The target is a DUF7716 domain-containing protein from Pseudomonas, possibly just one domain of it.

Target sequence: MLMSKINTKESTTIASVIEAVQSGSVNIDDLCVYAEEDVDDISLELICYLDEYPTVSGDIEVFSDFVVSNNLELVYYGQQFKDVVINVLSQKKSASLEEVLSALNYYLENDDFLEVN

Starting antibody Fv, with its heavy chain (HC) and light chain (LC) each numbered sequentially: VH: EVQLLESGPELVRLGASVKVSCKASGYSFDDDDFYWVKQSHGKSLEWIGYIFLLYNFISYNQKFKGKATLTVDKSSSTAFMHLNSLTSEDSAVYYCARSSSTEDNIIGIDYWGQGTSVTVSS VL: DIVMTQAAPSVPVTPGESVSISCRSSKSLRLGGGNSLLYWFLQRPGQSPQLLIYRVSNRYSGVPDRFSGSGSGTAFTLRISKVEAEDVGVYYCMQLYKVPYTFGGGTKLDVK

This is the structural model for those sequences.
Amino acid sequence: MLMSKINTKESTTIASVIEAVQSGSVNIDDLCVYAEEDVDDISLELICYLDEYPTVSGDIEVFSDFVVSNNLELVYYGQQFKDVVINVLSQKKSASLEEVLSALNYYLENDDFLEVN
Amino acid sequence: EVQLLESGPELVRLGASVKVSCKASGYSFDDDDFYWVKQSHGKSLEWIGYIFLLYNFISYNQKFKGKATLTVDKSSSTAFMHLNSLTSEDSAVYYCARSSSTEDNIIGIDYWGQGTSVTVSS
Amino acid sequence: DIVMTQAAPSVPVTPGESVSISCRSSKSLRLGGGNSLLYWFLQRPGQSPQLLIYRVSNRYSGVPDRFSGSGSGTAFTLRISKVEAEDVGVYYCMQLYKVPYTFGGGTKLDVK
């Protein structure tokens, strides 16, 4: 098996994460996507990391030591990321990475699924 | 033409397992997806899950996780569904289906097998 | 889970009449572009389901133009004009908006 494997706490790209979710080589449901900068929109080239969901202590979200130590920003919840990818798959048999990316950014702005055509 | 041929009727004991096959013939490419659907007598249709062959992506209805396992043998163009630990609730007709592209690569779910009757007896 | 409801379990009809079959979803099936991920299937007696309508209103190849679909969001209708005897069977709606994909309970068209 020579396909790229995405490990938590290792740098990757949004493009690689999309491909891994589409192929089922990563189960992103229990993970979040983090980046080194706060962005309004994600790009395929955005360097990112997969790590655990924050926990709650009192009324405060508590991020992992990795996220805090590296000053990472939460960009996408894994469940929502997967929901968008699956919704695109239910619309058409194949979609480009750009079409999936557009749907991911649409969801961040609108909390809704983009129609891909 | 494109056809999905399912394995024949199964009479099985409580607690046993069964494997239903769905052989594609005609023009069949490995980039398709296969859906599995359960129909209990007198009840509506239930989606069990699907497998998208290009990436081996599998999605299950949570109700059937642990009950059903979906696999594919690309060399024989055959999809399989394995049901374990059978109970009377598993007695049903099981369909496989696949999607061709409609216009503009749109999902159709347009080819269906003839159905496989599974009867679980004590 | 998105619940799909077909309120009428059966509808009697005389050949030549028109009929409408309703389907409602517990959540909007509408995408950002306005289309909804709602499909219609017919299961004739003793047969497998067959696709009639995809994405609300698009007739599948070979489906007669007396079948039409309409609706959006949470409410959908399949209309059959000038019903023929061959139209007997159970009509199901199905959503592909979000897993698990779900079907309505079916509406039997009882052609007299």

The structures and effects on binding described here are a computer model's presumably sensible guesses, and none has been measured.

Trial 1 puts lysine in place of LC Arg30, in CDR-L1, and is predicted to be helpful. Both side chains are positively charged, and both only graze the target's Asp112, so the local contacts don't explain the gain. Farther away, HC Tyr55 and HC Asn105 pick up hydrogen bonds to the target backbone at Ala95 and Lys93. This variant becomes the running best.

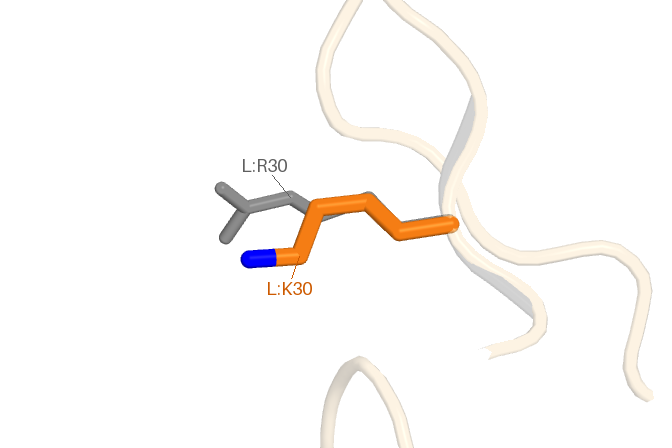
Lysine in place of LC Arg30, with the old side chain gray and the new one orange; target residues are blue in the close-ups, though none is near enough to draw here. In every panel, a dashed line is a polar contact in that particular model; the text goes by what most predictions agree on, which may be fewer bonds.

Trial 2 tries valine in place of HC Phe52, in CDR-H2. The prediction is that this is very harmful. The phenylalanine rests against Leu89 on a target helix, while valine makes no lasting contact. Its neighbors suffer too: HC Phe57 loses Leu89 and HC Leu54 loses the target's Ser94. Valine is hydrophobic, but probably too short to fill the ring's space and support the loop around it. The phenylalanine stays.

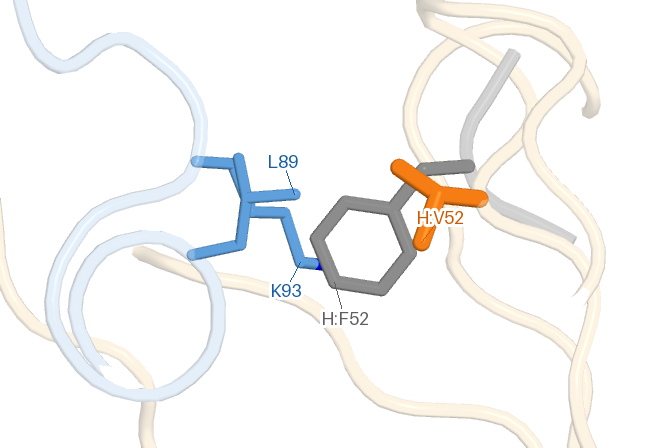
Valine in place of HC Phe52, with target Leu89 and Lys93.

Trial 3 combines isoleucine in place of HC Leu54, aspartate in place of HC Asn105 and asparagine in place of LC Gly33. Together they are predicted to be harmful. HC Asn105, in CDR-H3, lies along the target's Lys92 and Lys93 and hydrogen bonds to the backbone of that loop. Aspartate might seem a natural partner for lysines, but it lacks asparagine's side-chain hydrogen bond donor, and it ends up just brushing Gln91. The isoleucine loses the target's Ser94, and the LC position stays peripheral. The blame can't be divided, and none of the three is kept.

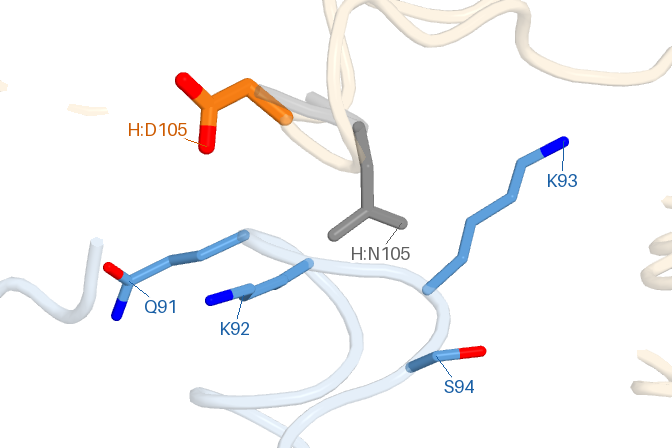
Aspartate in place of HC Asn105, with target Gln91, Lys92, Lys93 and Ser94.

Trial 4 changes CDR-L3, with alanine in place of LC Val99 and phenylalanine in place of LC Tyr101, a pair predicted to be helpful. Alanine keeps valine's contact with the target's Ile86, and the ring at LC 101, now without its hydroxyl, shifts from Ser90 to Ile86. HC Phe57 also gains contact with the target's Val21, Lys82 and Val85. A plausible reading is that a smaller side chain and a less polar ring let the hydrophobic surfaces settle closer. Both substitutions join the running best.

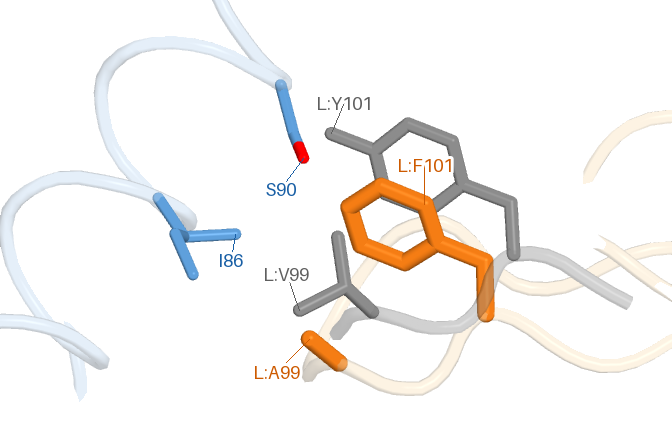
Phenylalanine in place of LC Tyr101 and alanine in place of LC Val99, with target Ile86 and Ser90.

In trial 5, tyrosine in place of LC Lys98 comes with isoleucine in place of LC Ala99. The result is predicted to be very harmful. The lysine's salt bridge to the target's Asp83 disappears, and tyrosine finds nothing to replace it. Isoleucine still touches Ile86, but HC Phe57 slips off the target's Val85. Lost charge pairing and added bulk could both contribute, and the pair is dropped.

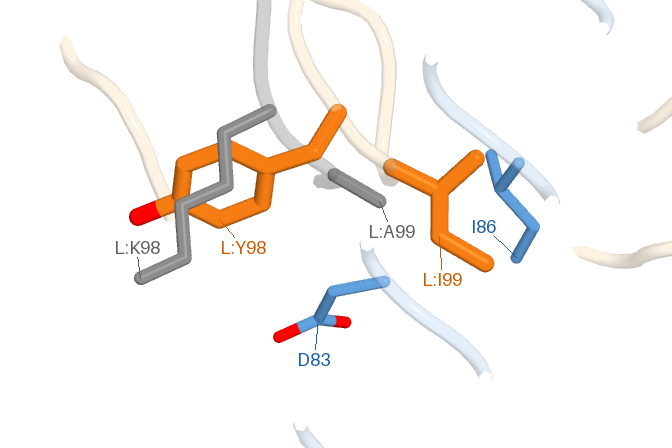
Tyrosine in place of LC Lys98 and isoleucine in place of LC Ala99, with target Asp83 and Ile86.

Trial 6 reworks CDR-L1 with phenylalanine in place of LC Leu31, proline in place of LC Gly32 and aspartate in place of LC Asn35. This set is predicted to be strongly harmful. Phenylalanine reaches more of the target than leucine did, adding Asn87 and Leu114, but the loop's hydrogen bonds unravel. Proline, which has no backbone NH, loses glycine's bond to the target's Phe113. Aspartate trades hydrogen bonds with the target's Glu115 for a repulsive pairing of negative charges, and LC Gly33 and Gly34 let go of Glu115 too. The running best is unchanged.

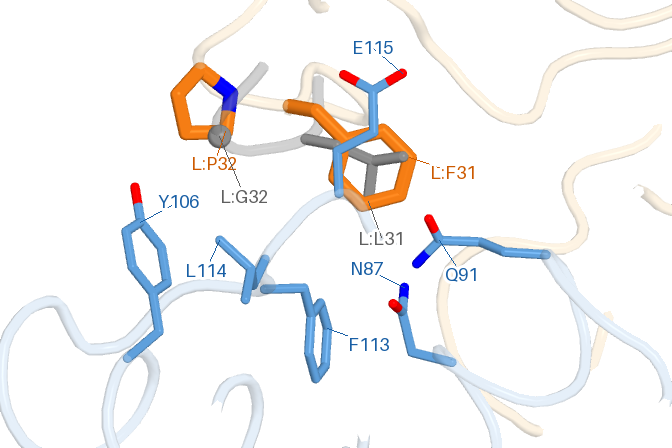
Phenylalanine in place of LC Leu31 and proline in place of LC Gly32, with target Asn87, Gln91, Tyr106, Phe113, Leu114 and Glu115.

Trial 7 pairs histidine in place of HC Tyr55 with tyrosine in place of HC Ser99, and the model predicts a very harmful effect. HC Tyr55 spans the target's Gln22, Leu89 and Ser94 and hydrogen bonds to the backbone at Ser23 and Ala95, whereas histidine only skims Gln22 and Ser23. In CDR-H3, the new tyrosine reaches the target's Ser90 and Lys93 but gives up serine's backbone hydrogen bond to Lys93. A salt bridge from HC Lys65 to the target's Asp29 also goes. Neither substitution is carried forward.

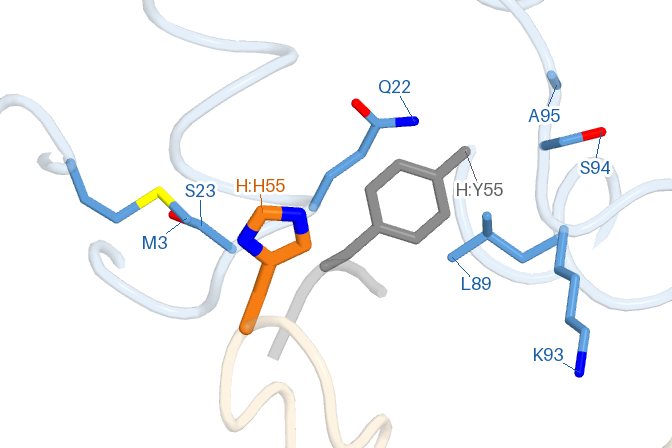
Histidine in place of HC Tyr55, with target Met3, Gln22, Ser23, Leu89, Lys93, Ser94 and Ala95.

Trial 8 tests glycine in place of HC Tyr55 on its own. It is predicted to be harmless, with no clear change either way. The tyrosine's contacts give way to faint ones with the target's Gln22 through Gly24, while HC Asp104 gains hydrogen bonds to the backbone of Lys93 and Ser94, perhaps compensating. The ring therefore looks dispensable, which suggests that trial 7 suffered from something beyond its loss, possibly the bulk at HC 99. With nothing gained, the running best keeps its tyrosine.

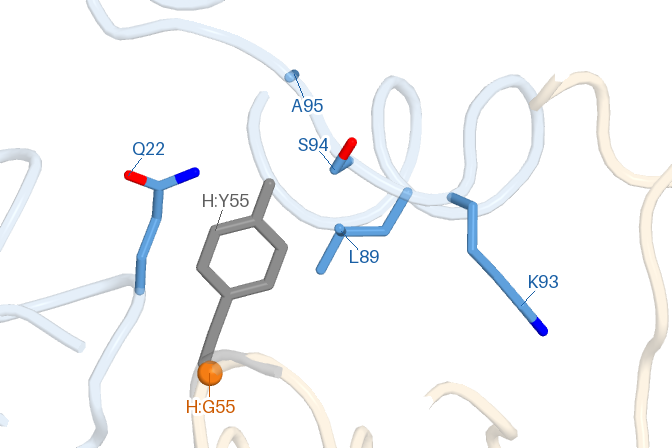
Glycine in place of HC Tyr55, with target Gln22, Leu89, Lys93, Ser94 and Ala95.

For trial 9, histidine in place of HC Phe57 is predicted to be harmful. This CDR-H2 phenylalanine nestles between helical stretches of the target, against Val21, Gln22, Lys82, Val85, Ile86 and Leu89. Histidine hydrogen bonds to the backbone of Val21 and Gln22 but abandons the helix running from Lys82 to Leu89. Those polar bonds apparently don't repay the loss of a buried hydrophobic ring, and phenylalanine is retained.

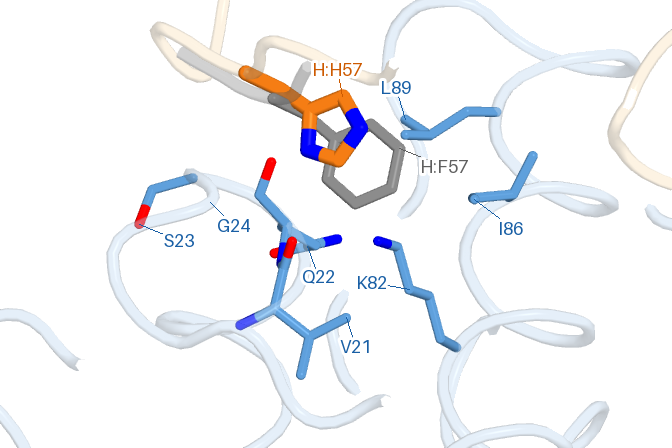
Histidine in place of HC Phe57, with target Val21, Gln22, Ser23, Gly24, Lys82, Ile86 and Leu89.

Trial 10 puts threonine in place of HC Asn56, which is predicted to be harmless but no improvement. Either residue sits at the fringe of the interface, in light contact with the target's Gln22 and Ser23. Exchanging small polar side chains here seems to matter little, and the running best stands.

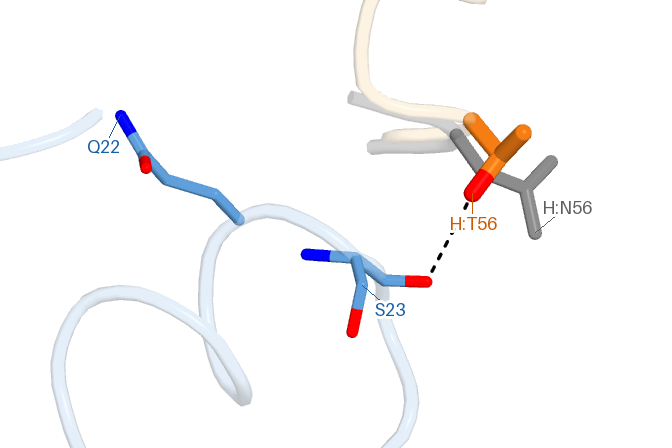
Threonine in place of HC Asn56, with target Gln22 and Ser23.

Threonine in place of LC Leu37, in CDR-L1, is trial 11, and it is predicted to be very harmful. Leucine leans on the target's Gln91, which the shorter, more polar threonine doesn't steadily reach. Other contacts shift in both directions: LC Arg55 gains a salt bridge to the target's Glu115, while LC Gly34 loses its hydrogen bond there. The contacts alone hardly explain so large a penalty, so leucine may also help shape the loop. It stays.

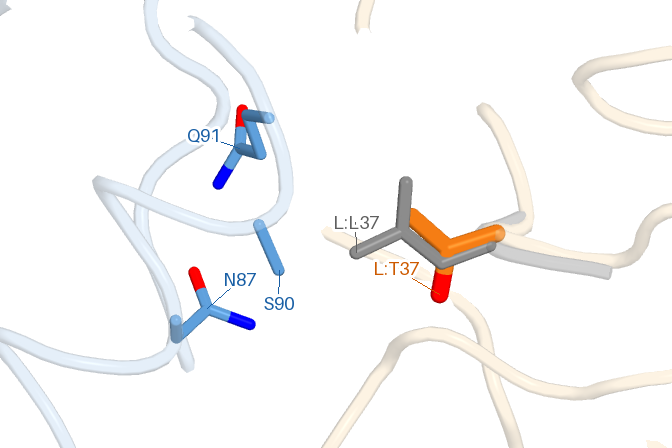
Threonine in place of LC Leu37, with target Asn87, Ser90 and Gln91.

Trial 12 brings together threonine in place of HC Tyr55, leucine in place of HC Ile106 and asparagine in place of LC Leu31. The combination is predicted to be severely harmful. The model can no longer place the antibody reliably on the target, so there are no new contacts to read. LC Leu31 had covered the target's Gln91, Phe113 and Glu115, and a polar replacement is one suspect, though this trial can't single it out. All three are discarded.

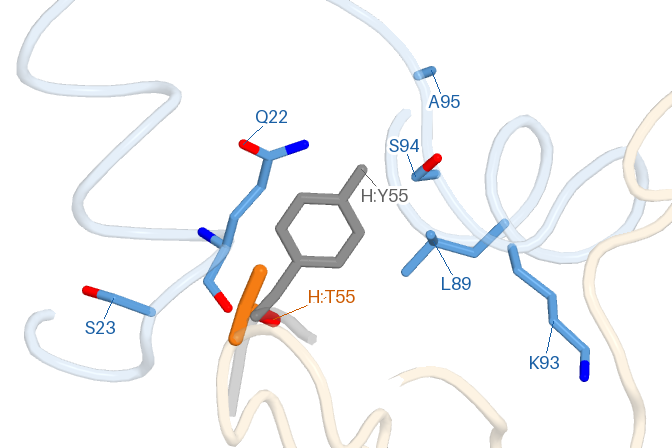
Threonine in place of HC Tyr55, laid onto the earlier design's pose, with target Gln22, Ser23, Leu89, Lys93, Ser94 and Ala95.

Trial 13 introduces asparagine in place of HC Asp104, valine in place of HC Ile106 and serine in place of LC Asn35. These are predicted to be helpful. In CDR-H3, the aspartate had no stable contact and the isoleucine only grazed the target's Gln91. Now asparagine hydrogen bonds to Lys93 and Ser94, and valine lies along Ser90 through Lys93, pairing backbone to backbone with Gln91. Serine preserves the hydrogen bonds to the target's Glu115, although LC Leu37 loosens from Gln91. A closer fit of CDR-H3 is the likely benefit, but no one substitution can claim it. All three enter the running best.

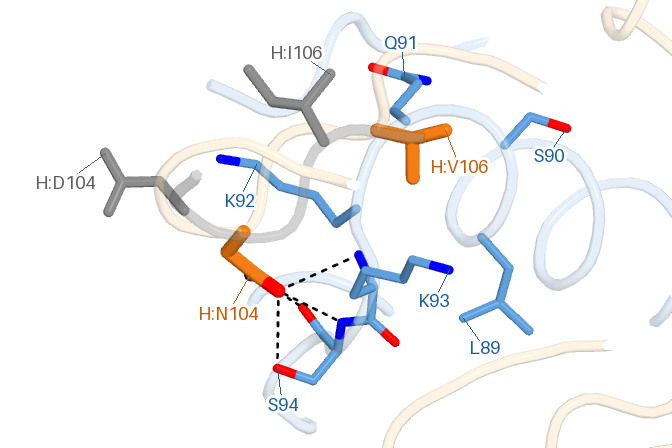
Valine in place of HC Ile106 and asparagine in place of HC Asp104, with target Leu89 through Ser94.

Trial 14 returns to CDR-L1 with isoleucine in place of LC Leu31, serine in place of LC Gly33 and alanine in place of LC Leu37. The predicted effect is very harmful. Isoleucine keeps leucine's partners, but serine loses glycine's backbone hydrogen bond to the target's Glu115, and alanine forfeits the light contact that remained with Asn87, Ser90 and Gln91. HC Ser99 and HC Asn104 also lose hydrogen bonds to the target's Lys93 loop. The result fits trial 11, where shortening LC Leu37 alone was costly, and the set is not kept.

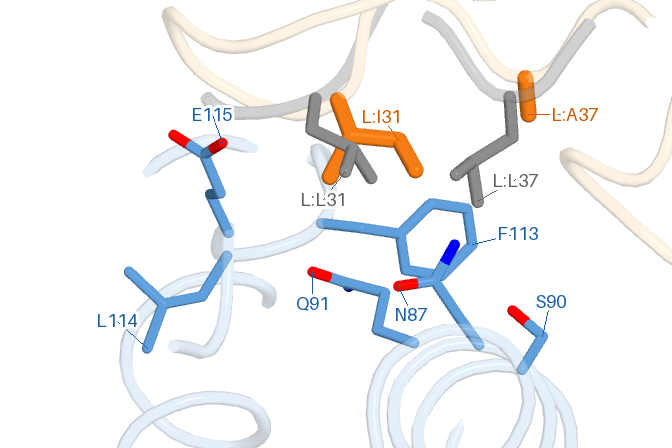
Isoleucine in place of LC Leu31 and alanine in place of LC Leu37, with target Asn87, Ser90, Gln91, Phe113, Leu114 and Glu115.

Trial 15 has methionine in place of HC Phe52, glutamine in place of HC Tyr55 and aspartate in place of LC Leu96. It is predicted to be severely harmful, and no trustworthy arrangement of the complex emerges. Both rings that met the target's Leu89 from these positions are removed, and a charge arrives where the backbone of LC Leu96, in CDR-L3, bonded to the target's Ser90. The cause can't be pinned down, and the running best holds.

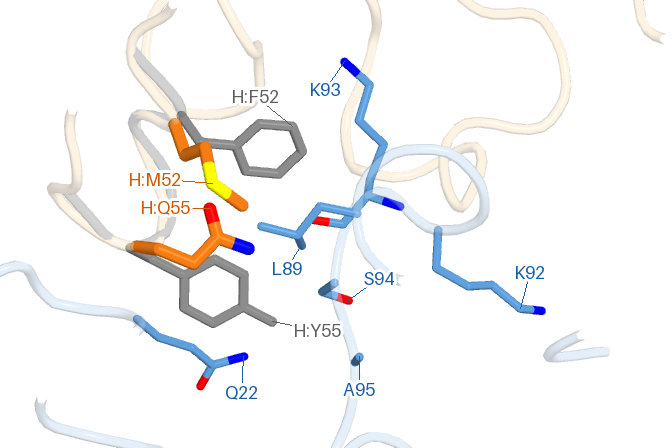
Glutamine in place of HC Tyr55 and methionine in place of HC Phe52, laid onto the earlier design's pose, with target Gln22, Leu89, Lys92, Lys93, Ser94 and Ala95.

In trial 16, glutamate in place of HC Val106 is predicted to be very harmful. Glutamate keeps valine's contacts and even adds a salt bridge and a hydrogen bond to the target's Lys93. However, HC Ser101 and HC Asn104 lose contacts with that same lysine, and HC Tyr55 leaves Ser94. Fitting a longer, charged side chain into this snug spot probably costs more than the salt bridge returns. Valine remains.

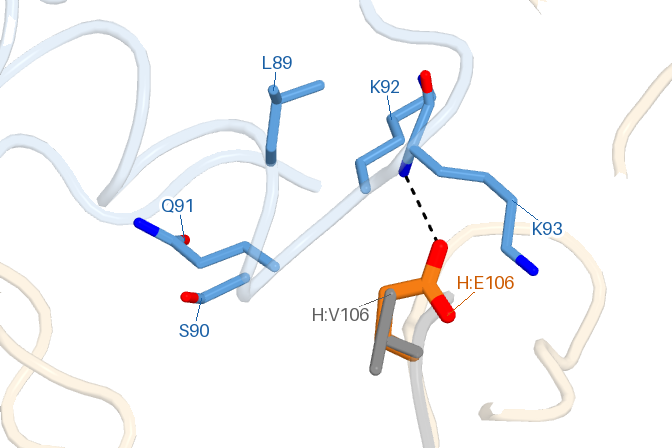
Glutamate in place of HC Val106, with target Leu89 through Lys93.

Trial 17 places methionine in the position of LC Ala99, and the prediction is strongly harmful. Methionine touches the target's Ile86 just as alanine does, but HC Phe57 loses Val85, and HC Tyr55 and HC Asn104 loosen from the loop at Lys93 and Ser94. Isoleucine here in trial 5 came with the same loss at Val85, so extra bulk may wedge the surfaces apart. Alanine is kept.

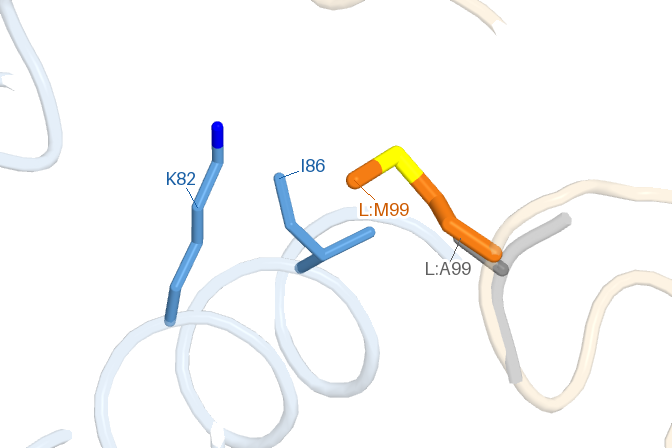
Methionine in place of LC Ala99, with target Lys82 and Ile86.

The best design overall is the one from trial 13. It carries HC Asn104 and Val106 together with LC Lys30, Ser35, Ala99 and Phe101. It is predicted to be far better than the start, and its interface is modelled with confidence.

Final design: VH: EVQLLESGPELVRLGASVKVSCKASGYSFDDDDFYWVKQSHGKSLEWIGYIFLLYNFISYNQKFKGKATLTVDKSSSTAFMHLNSLTSEDSAVYYCARSSSTENNVIGIDYWGQGTSVTVSS VL: DIVMTQAAPSVPVTPGESVSISCRSSKSLKLGGGSSLLYWFLQRPGQSPQLLIYRVSNRYSGVPDRFSGSGSGTAFTLRISKVEAEDVGVYYCMQLYKAPFTFGGGTKLDVK

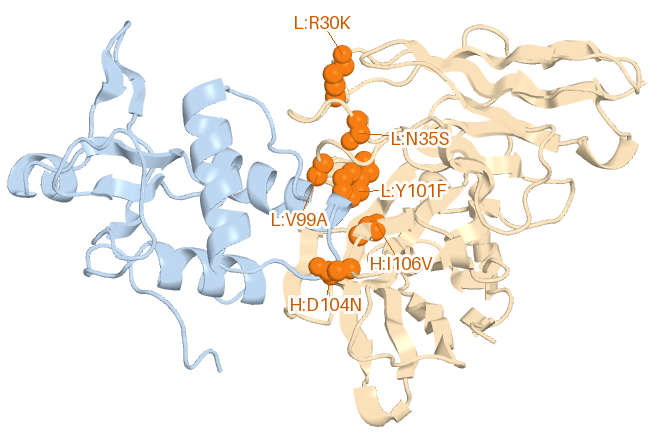
The whole final complex, with the target pale blue, the binder pale orange and the side chains that differ from the start as orange spheres.

For this target, the predictions favor hydrophobic cover over the helix bearing Val85, Ile86 and Leu89. That means large nonpolar rings at HC 52 and HC 57, and a small residue at LC 99 alongside phenylalanine at LC 101. LC Lys98 supplies a positive partner for the target's Asp83 at the edge of that patch.

Along the target's Ser90 through Ser94, they favor a close fit and backbone hydrogen bonds, provided by a neutral amide at HC 104 and a compact hydrophobic residue at HC 106. HC Asp32 and Asp33 already pair with Lys93, and the designs that added an acid to CDR-H3 fared worse. Around the target's Phe113 and Glu115, the favored CDR-L1 keeps its glycines at LC 32 to 34, a small neutral hydrogen bonding residue at LC 35, and leucines at LC 31 and LC 37, though of these only LC 37 was changed on its own.

HC 55 and HC 56 appear to allow some freedom. The changes to avoid, as modelled, are shrinking HC Phe52 or LC Leu37, making HC 57 polar, enlarging LC 99, putting a negative charge at HC 106 and, probably, placing one next to the target's Glu115.